Nanobody variants against ribosomal protein bL21

The surface this nanobody covers on large ribosomal subunit protein bL21 is an exposed strand and its neighbouring loops, rich in acidic side chains. The binder's CDR3 runs alongside the strand, while CDR1 meets the loop leading into it.

Target sequence: MYALVEIKGKQYKAEKGALLTVDRLDTPEGQELEFDSVLLTSDGEKVSVGTPYVDGVKVKVSVEGEEKGDKVTIFKFKKRKAYRKRQGHRQKYSSIRVTDIIGA

Starting nanobody sequence: EVQLVESGGGLVQPGGSLRLSCAASGFTFSNYVMSWVRQAPGKGLEWIGRISTEGNPYYNPSLKSLVTISRDNSKNTLYLQMNSLRAEDTATYYCAKDTIIIGRGRPSYRPSYWGQGTTVTVSS

Modelled complex:
């Protein structure tokens, strides 16, 4: 059983117990959080596809912490001189644990 | 075990003021958006407002001039100040721990746990 959930414009495969690394959420660790932006669900036999979202389905998560990514390295082979004043930007992420898929 | 215990209710005359308190335990209070709701006798629940983890309140527009919500995270306590009370403000007042629903645009909130309530009676 899994759901495809949209978080801050990116898509993640959510399964109960999975740990997802997502762009930083402004939600404190410990706060109950549910995503209603479920694009599809699958139980292994049936797939329900939203238009764009599947109604009545939510992904419940627990925020377990905040992480910082490594320095962005994707620019080193694309733009040798695309260096800006903020070179070495470090994206902040939240680690979230999928605790349940509700309504599926 | 999550517990929310409201206090400060009672009988008050029209035009009076009352401050309700909600003592929280069993969870990390400072990490939760909290709400006040009320239920008049024989009527449905009416949302009064919520307060962010940082203390920024948001009110039901119909009640905004009558209420002030605050919190003291060091004391795990939520407060509701009510002024200029009217007979129609007679109700049981509940504090609630909210869950946050996000993903489809603006965040929405729903109470996930309520206290037992404290009764306010506004009568001459």
């Amino acid at each position: 059983m899994y759901a495809l959930v949209e978080i801050k414009g990116k898509q993640y495969k959510a399964e109960k117990g999975a740990l997802l690394t997502v762009d930083r959420l402004d939600t404190p660790e410990g706060q109950e959080l549910e995503f209603d932006s479920v694009l599809l669900t699958s139980d292994g036999e049936k797939v329900s596809v939203g238009t764009p979202y599947v109604d009545g389905v939510k992904v419940k998560v627990s925020v377990e912490g905040e992480e910082k990514g490594d320095k962005v390295t994707i620019f080193k082979f694309k733009k040798r001189k695309a260096y800006r004043k903020r070179q070495g930007h470090r994206q902040k992420y939240s680690s979230i644990r999928v605790t349940d898929i509700i309504g599926a | 075990e999550v517990q929310l215990v409201e206090s400060g209710g009672g009988l008050v005359q029209p035009g009076g003021s009352l401050r309700l308190s909600c003592a929280a335990s069993g969870f990390t209070f400072s990490n939760y958006v909290m709400s006040w709701v009320r239920q008049a006798p024989g009527k449905g629940l009416e949302w009064i407002g919520r307060i962010s983890t940082e203390g920024n309140p948001y009110y039901n527009p119909s009640l905004k001039s009558l209420v002030t919500i605050s919190r003291d995270n060091s004391k795990n306590t939520l407060y509701l100040q009510m002024n200029s009370l009217r007979a129609e403000d007679t109700a049981t007042y509940y504090c609630a721990k909210d869950t946050i629903i996000i993903g489809r645009g603006r965040p929405s909130y729903r109470p996930s746990y309520w206290g037992q309530g404290t009764t306010v009676t506004v009568s001459s």

All structures, and all verdicts on whether binding rises, falls or holds, are computed rather than measured. Residues are numbered sequentially along each chain, not by an antibody scheme. Each round edits the reference, the best design so far, and is compared with it.

1. Binder Asp98, in CDR3, hydrogen-bonds through its backbone to target Gln31. Does D98L compromise recognition of the target? Result: No, predicted recognition improves, and the variant becomes the reference. Leucine keeps the backbone bond. Next door, binder Thr99 trades its bond to the backbone of target Glu32 for one to the side chain, and settles against target Leu33 and Glu34. The gain may come from this adjustment, or from shedding a negative charge near an acidic surface.

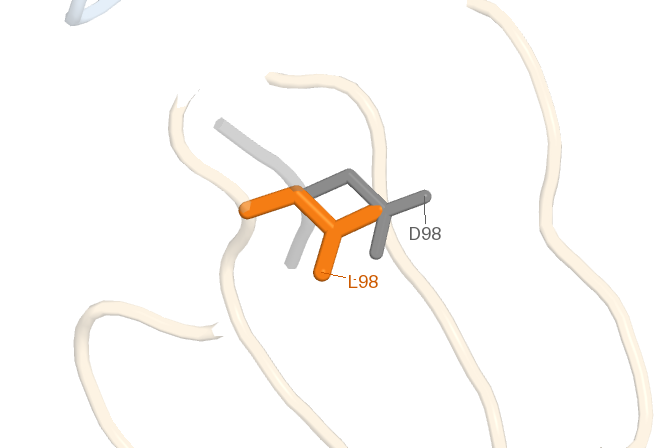
D98L, with the old side chain gray and the new one orange; target residues, blue in close-ups, are too distant to appear here. Here and below, any dashes link polar atoms that lie close in one sampled model; the text follows the consensus of the predictions, so the two can differ.

2. Binder Tyr32, in CDR1, hydrogen-bonds to the backbone of target Gly30 and lies against Gly30, Gln31 and Glu32. Is the Y32N variant a stronger binder than the reference? Result: Yes, it is predicted to be stronger, and the edit is carried forward. Asparagine retains the bond and the Gln31 contact, suggesting that a smaller polar group fits this loop more comfortably than a ring.

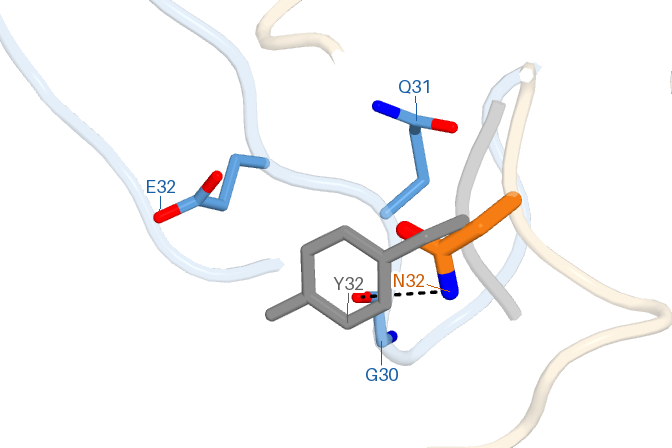
Y32N beside target Gly30, Gln31 and Glu32.

3. Binder Asn32 now bonds to the backbone of target Gly30 and rests on Gln31. Would N32T make the binder better? Result: Probably not; it looks unchanged, so asparagine stays. Threonine only grazes those residues, which implies that compactness matters more here than the hydrogen bond.

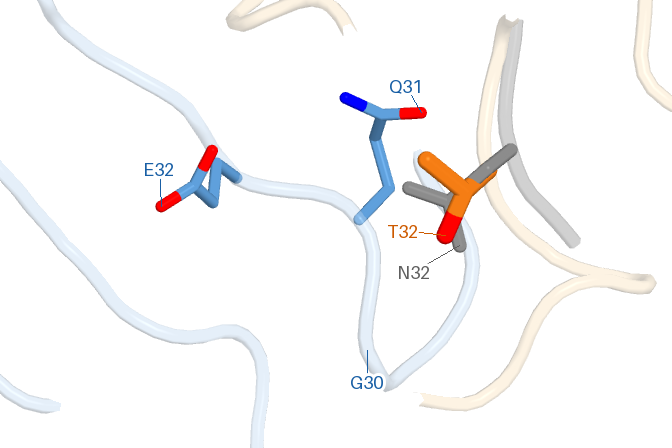
N32T with target Gly30, Gln31 and Glu32.

4. Binder Ile101, in CDR3, sits against target Asp36 and Lys58. What is the effect of I101V on binding? Result: Unfavourable: modelled binding suffers, and isoleucine is kept. Valine reaches the same residues, so the contacts alone do not explain the loss. Being a carbon shorter, it may fill the space less well.

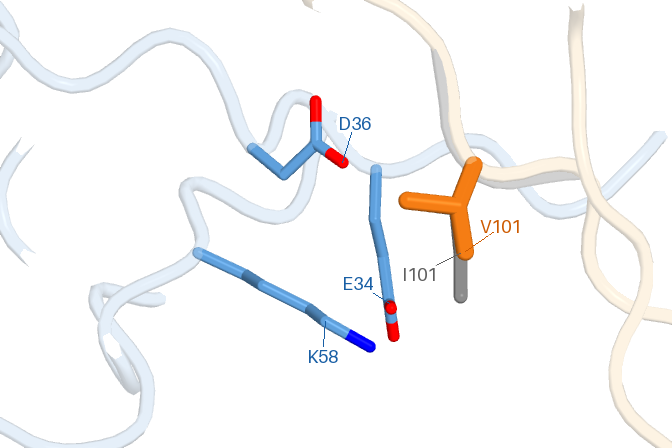
I101V near target Glu34, Asp36 and Lys58.

5. The backbone of binder Val33, in CDR1, hydrogen-bonds to target Gln31. Could V33P weaken the interaction? Result: Yes, it is expected to weaken it greatly, and the reference stands. Proline loses the bond and hardly meets Gln31. Its ring replaces the backbone amide hydrogen and restricts the loop's shape, either of which could account for the damage.

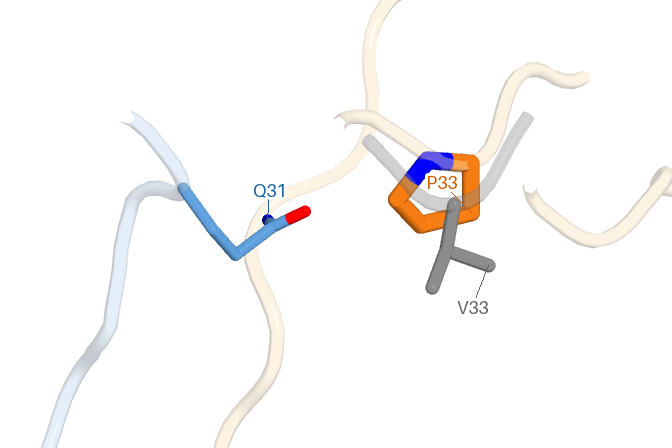
V33P next to target Gln31.

6. Binder Gly103, in CDR3, just brushes target Asp36, Ser37 and Tyr53. Does G103N compromise recognition? Result: Yes, predicted recognition is severely compromised, so glycine remains. The variant cannot be placed reliably on the target, leaving no contacts to interpret. Perhaps the site lacks room for a side chain, or needs a backbone bend that glycine adopts most easily.

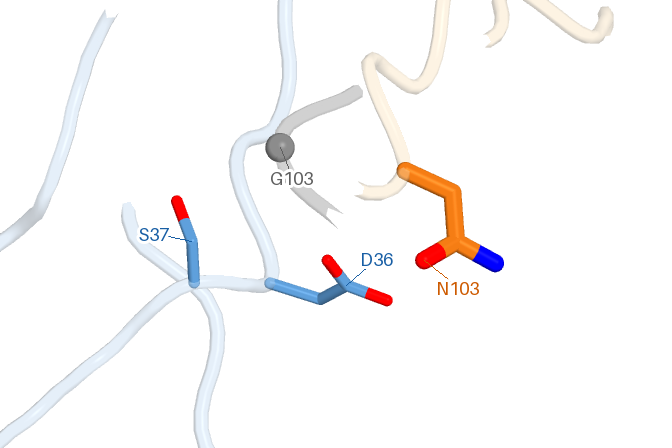
G103N beside target Asp36 and Ser37.

7. Binder Thr53, in CDR2, makes no lasting contact with the target. Binder Ile102, in CDR3, leans on target Leu33 and Phe35 and pairs backbone to backbone with Glu34 and Asp36. Is the variant with T53Y and I102R a stronger binder than the reference? Result: Yes, it is computed to be stronger, and both edits are adopted. The new tyrosine bonds to the backbone of target Asp26 and lies against Pro28. The arginine preserves isoleucine's contacts and adds a bond to the backbone of target Leu25, while binder Thr99 slips off target Leu33. Both new side chains combine a nonpolar body with a hydrogen-bonding tip, which plausibly extends the interface, but neither can be credited alone.

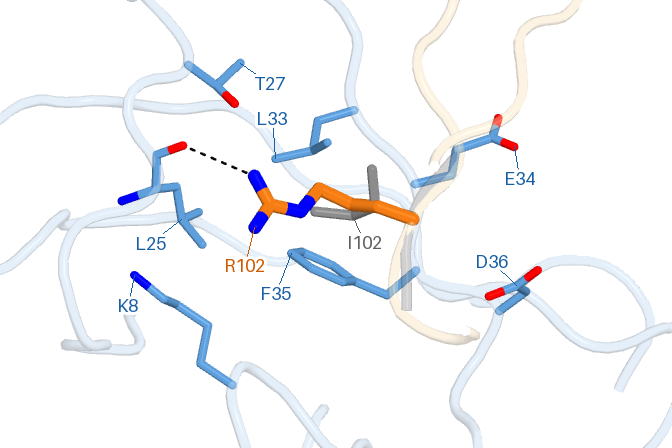
I102R among target Lys8, Leu25, Thr27 and Leu33 through Asp36.

8. Binder Asn31 touches target Pro28 and bonds to the Glu29 backbone; binder Asn32 bonds to the backbone of target Gly30 and touches Gln31. Would N31L with N32Y make the binder better? Result: Probably not; it looks far worse, and neither edit is kept. Leucine contacts target Pro28 and Gly30 and bonds through its backbone to Gln31, while tyrosine bonds to the backbone of target Glu32. Binder Arg102 gains a bond to target Thr27. However, binder Val33 and Leu98 lose their bonds to target Gln31, and binder Lys97 loses its salt bridge to target Glu32. The bulkier pair seems to displace its neighbours.

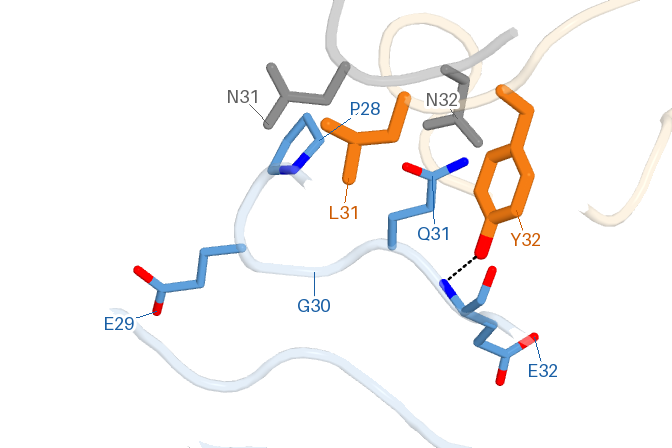
N31L and N32Y along target Pro28 through Glu32.

9. Binder Val33 holds target Gln31 by a backbone hydrogen bond. How does V33A affect binding? Result: Neutral: predicted binding is essentially unaltered, and valine stays. Alanine keeps the bond that proline lost, suggesting that this position works mainly through its backbone.

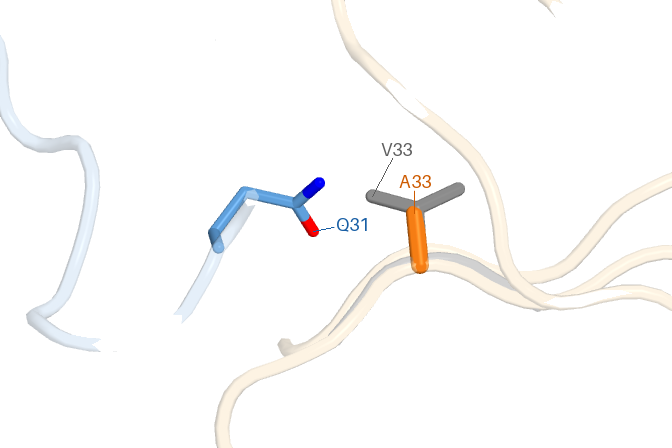
V33A next to target Gln31.

10. Binder Leu98 also bonds through its backbone to target Gln31. Could L98D weaken the interaction? Result: Unlikely; it is expected to stay similar, and leucine is retained. The backbone bond survives, although binder Lys97 loses its salt bridge to target Glu32 and binder Ile101 leaves target Lys58. Leucine's advantage in round 1 apparently depends on the surrounding sequence; the contacts do not show why.

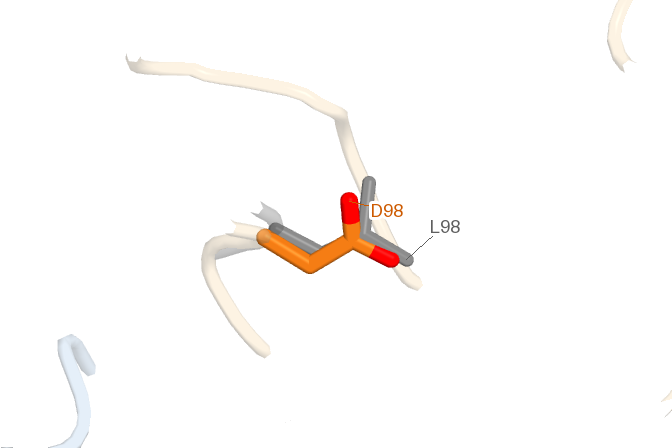
L98D, with no target residue near enough to draw.

11. Binder Ser112, in CDR3, hydrogen-bonds to target Glu32. Does S112T compromise recognition? Result: No, modelled recognition is about the same, and serine stays. Threonine keeps the bond and nestles against that glutamate. Binder Thr99 shifts its bond to the backbone of target Glu32 and loses touch with Glu34. The hydroxyl common to serine and threonine probably makes them interchangeable here.

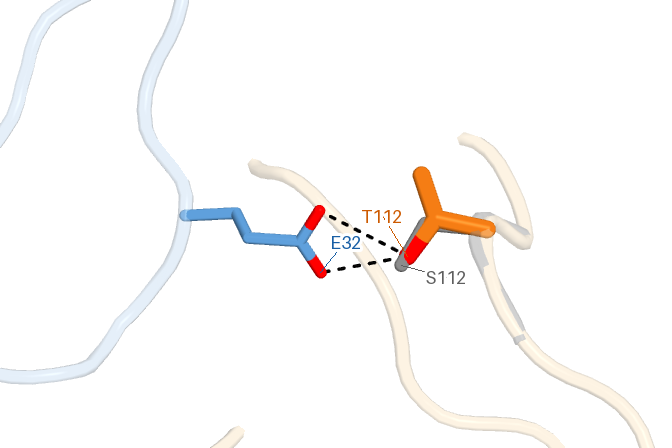
S112T beside target Glu32.

12. Binder Ile101 rests against target Asp36 and Lys58. Is the I101W variant a stronger binder than the reference? Result: No, it is predicted to be much weaker and is set aside. No dependable bound arrangement emerges, so the cause is uncertain, but tryptophan's broad ring may be too large for this spot.

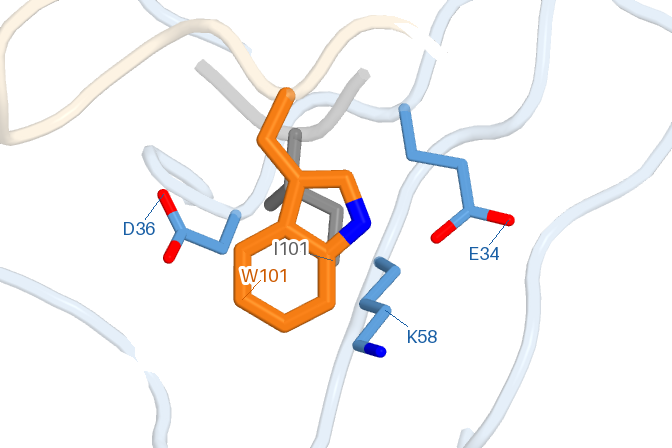
I101W near target Glu34, Asp36 and Lys58.

13. Binder Ile101 meets both an acid, target Asp36, and a base, target Lys58. Would I101E make the binder better? Result: Probably not; it looks far worse, and isoleucine remains. Glutamate forms a salt bridge with target Lys58 but also approaches the negative charge of target Glu34. Repulsion and lost nonpolar contact likely outweigh the new pairing.

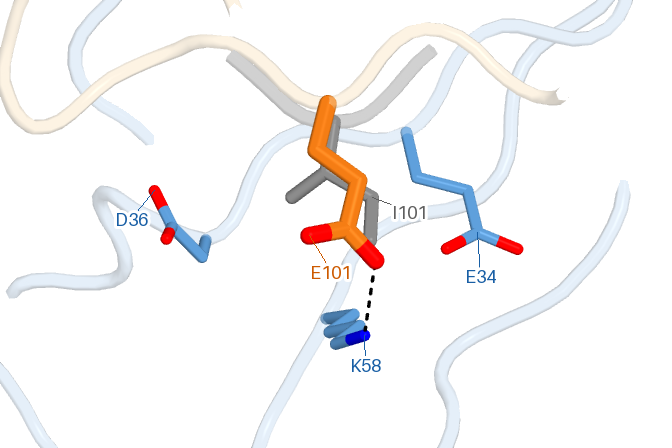
I101E with target Glu34, Asp36 and Lys58.

14. Binder Thr99, in CDR3, hydrogen-bonds to target Glu32 and lies against it and Glu34. What does T99V do to binding? Result: The effect is neutral: computed binding holds steady, and threonine stays. Valine has nearly the same shape and touches both glutamates without the bond, so shape appears to count for more than the hydroxyl.

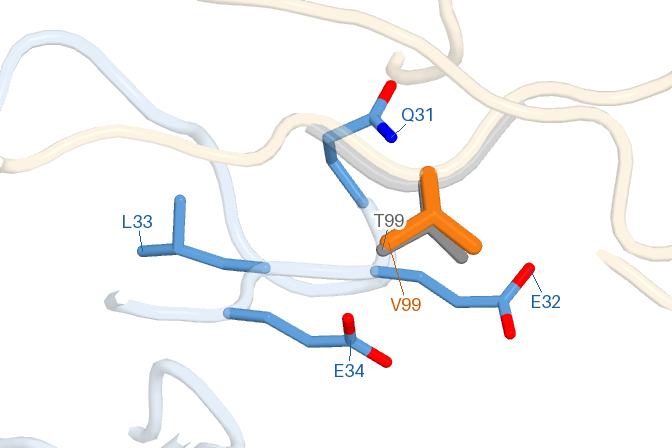
T99V alongside target Gln31 through Glu34.

15. Binder Arg104, in CDR3, bonds through its backbone to target Asp36. Its side chain bonds to the backbones of target Asp36 and Val54, presses on target Asp36 and Tyr53, and forms a salt bridge with Asp55. Could R104I weaken the interaction? Result: Unlikely; it is predicted to stay similar, and arginine is kept. Isoleucine retains the bond from its own backbone and contacts target Asp36, Ser37 and Tyr53. Binder Arg110 also ceases to sit near the like charge of target Lys58. That relief and the nonpolar contact may offset the lost polar interactions.

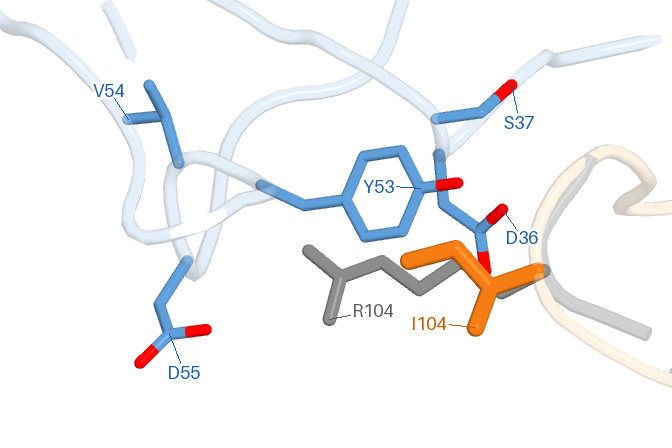
R104I among target Asp36, Ser37, Tyr53, Val54 and Asp55.

16. Binder Asn32 bonds to the backbone of target Gly30 and touches Gln31. Binder Ile100, in CDR3, lies on target Gln31 and Leu33 and pairs with the backbones of Glu32 and Glu34. Do N32H and I100N together compromise recognition? Result: Yes, predicted recognition falls sharply, and both are dropped. Histidine touches and bonds to target Glu32 instead, while binder Asn100 keeps only the Leu33 contact and Glu34 pairing. Binder Asn31 moves from target Pro28 and Glu29 to Gly30, binder Val33 releases target Gln31, and binder Arg102 gains a bond to target Thr27. Disruption around Gln31 is a plausible cause, though either edit could be responsible.

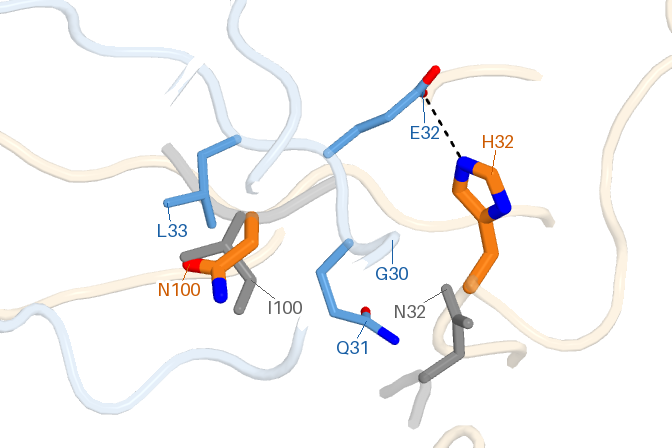
N32H and I100N near target Gly30 through Leu33.

17. Binder Arg104 engages target Asp36, Tyr53, Val54 and Asp55. Is the R104W variant a stronger binder than the reference? Result: No, it is modelled as weaker, and the reference stands. Tryptophan touches only target Tyr53. Unlike isoleucine, it gives up the backbone bond and contact with target Asp36, which may explain their different outcomes.

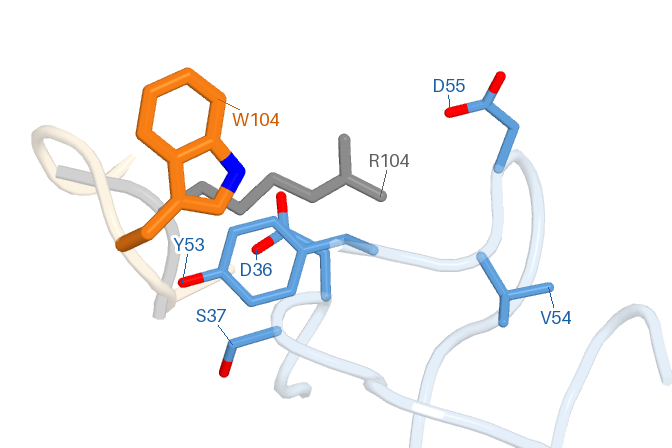
R104W among target Asp36, Ser37, Tyr53, Val54 and Asp55.

The best design overall is the reference from round 7, carrying Y32N, T53Y, D98L and I102R. It is predicted to bind far better than the start, with a confidently modelled interface.

Final sequence: EVQLVESGGGLVQPGGSLRLSCAASGFTFSNNVMSWVRQAPGKGLEWIGRISYEGNPYYNPSLKSLVTISRDNSKNTLYLQMNSLRAEDTATYYCAKLTIIRGRGRPSYRPSYWGQGTTVTVSS

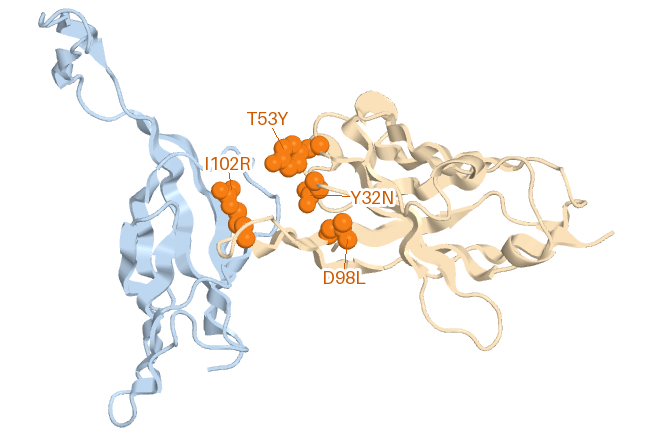
The final complex, with the target pale blue, the binder pale orange and the side chains that differ from the start as orange spheres.

What does this target want from a binder? The predictions favour a CDR3 whose positions 100 and 102 pair with the backbone of target Glu32, Glu34 and Asp36. Flanking backbone bonds run from binder positions 33 and 98 to target Gln31, and from 104 to target Asp36.

For binder side chains, they favour isoleucine at 101, glycine at 103 and a compact polar residue at 32. Tyrosine at 53 and arginine at 102, tested only together, reach additional target backbone. Binder Asn31 and Ile100 are safest retained, although neither was edited alone. There is latitude for valine or alanine at 33, leucine or aspartate at 98 in the final sequence, threonine or valine at 99, arginine or isoleucine at 104, and serine or threonine at 112.

The predictions disfavour proline at 33, asparagine at 103, tryptophan at 104, and the smaller, bulkier or acidic replacements tried at 101. They also count against the pairs N31L with N32Y and N32H with I100N, both of which disturb the hydrogen bonds around target Gln31.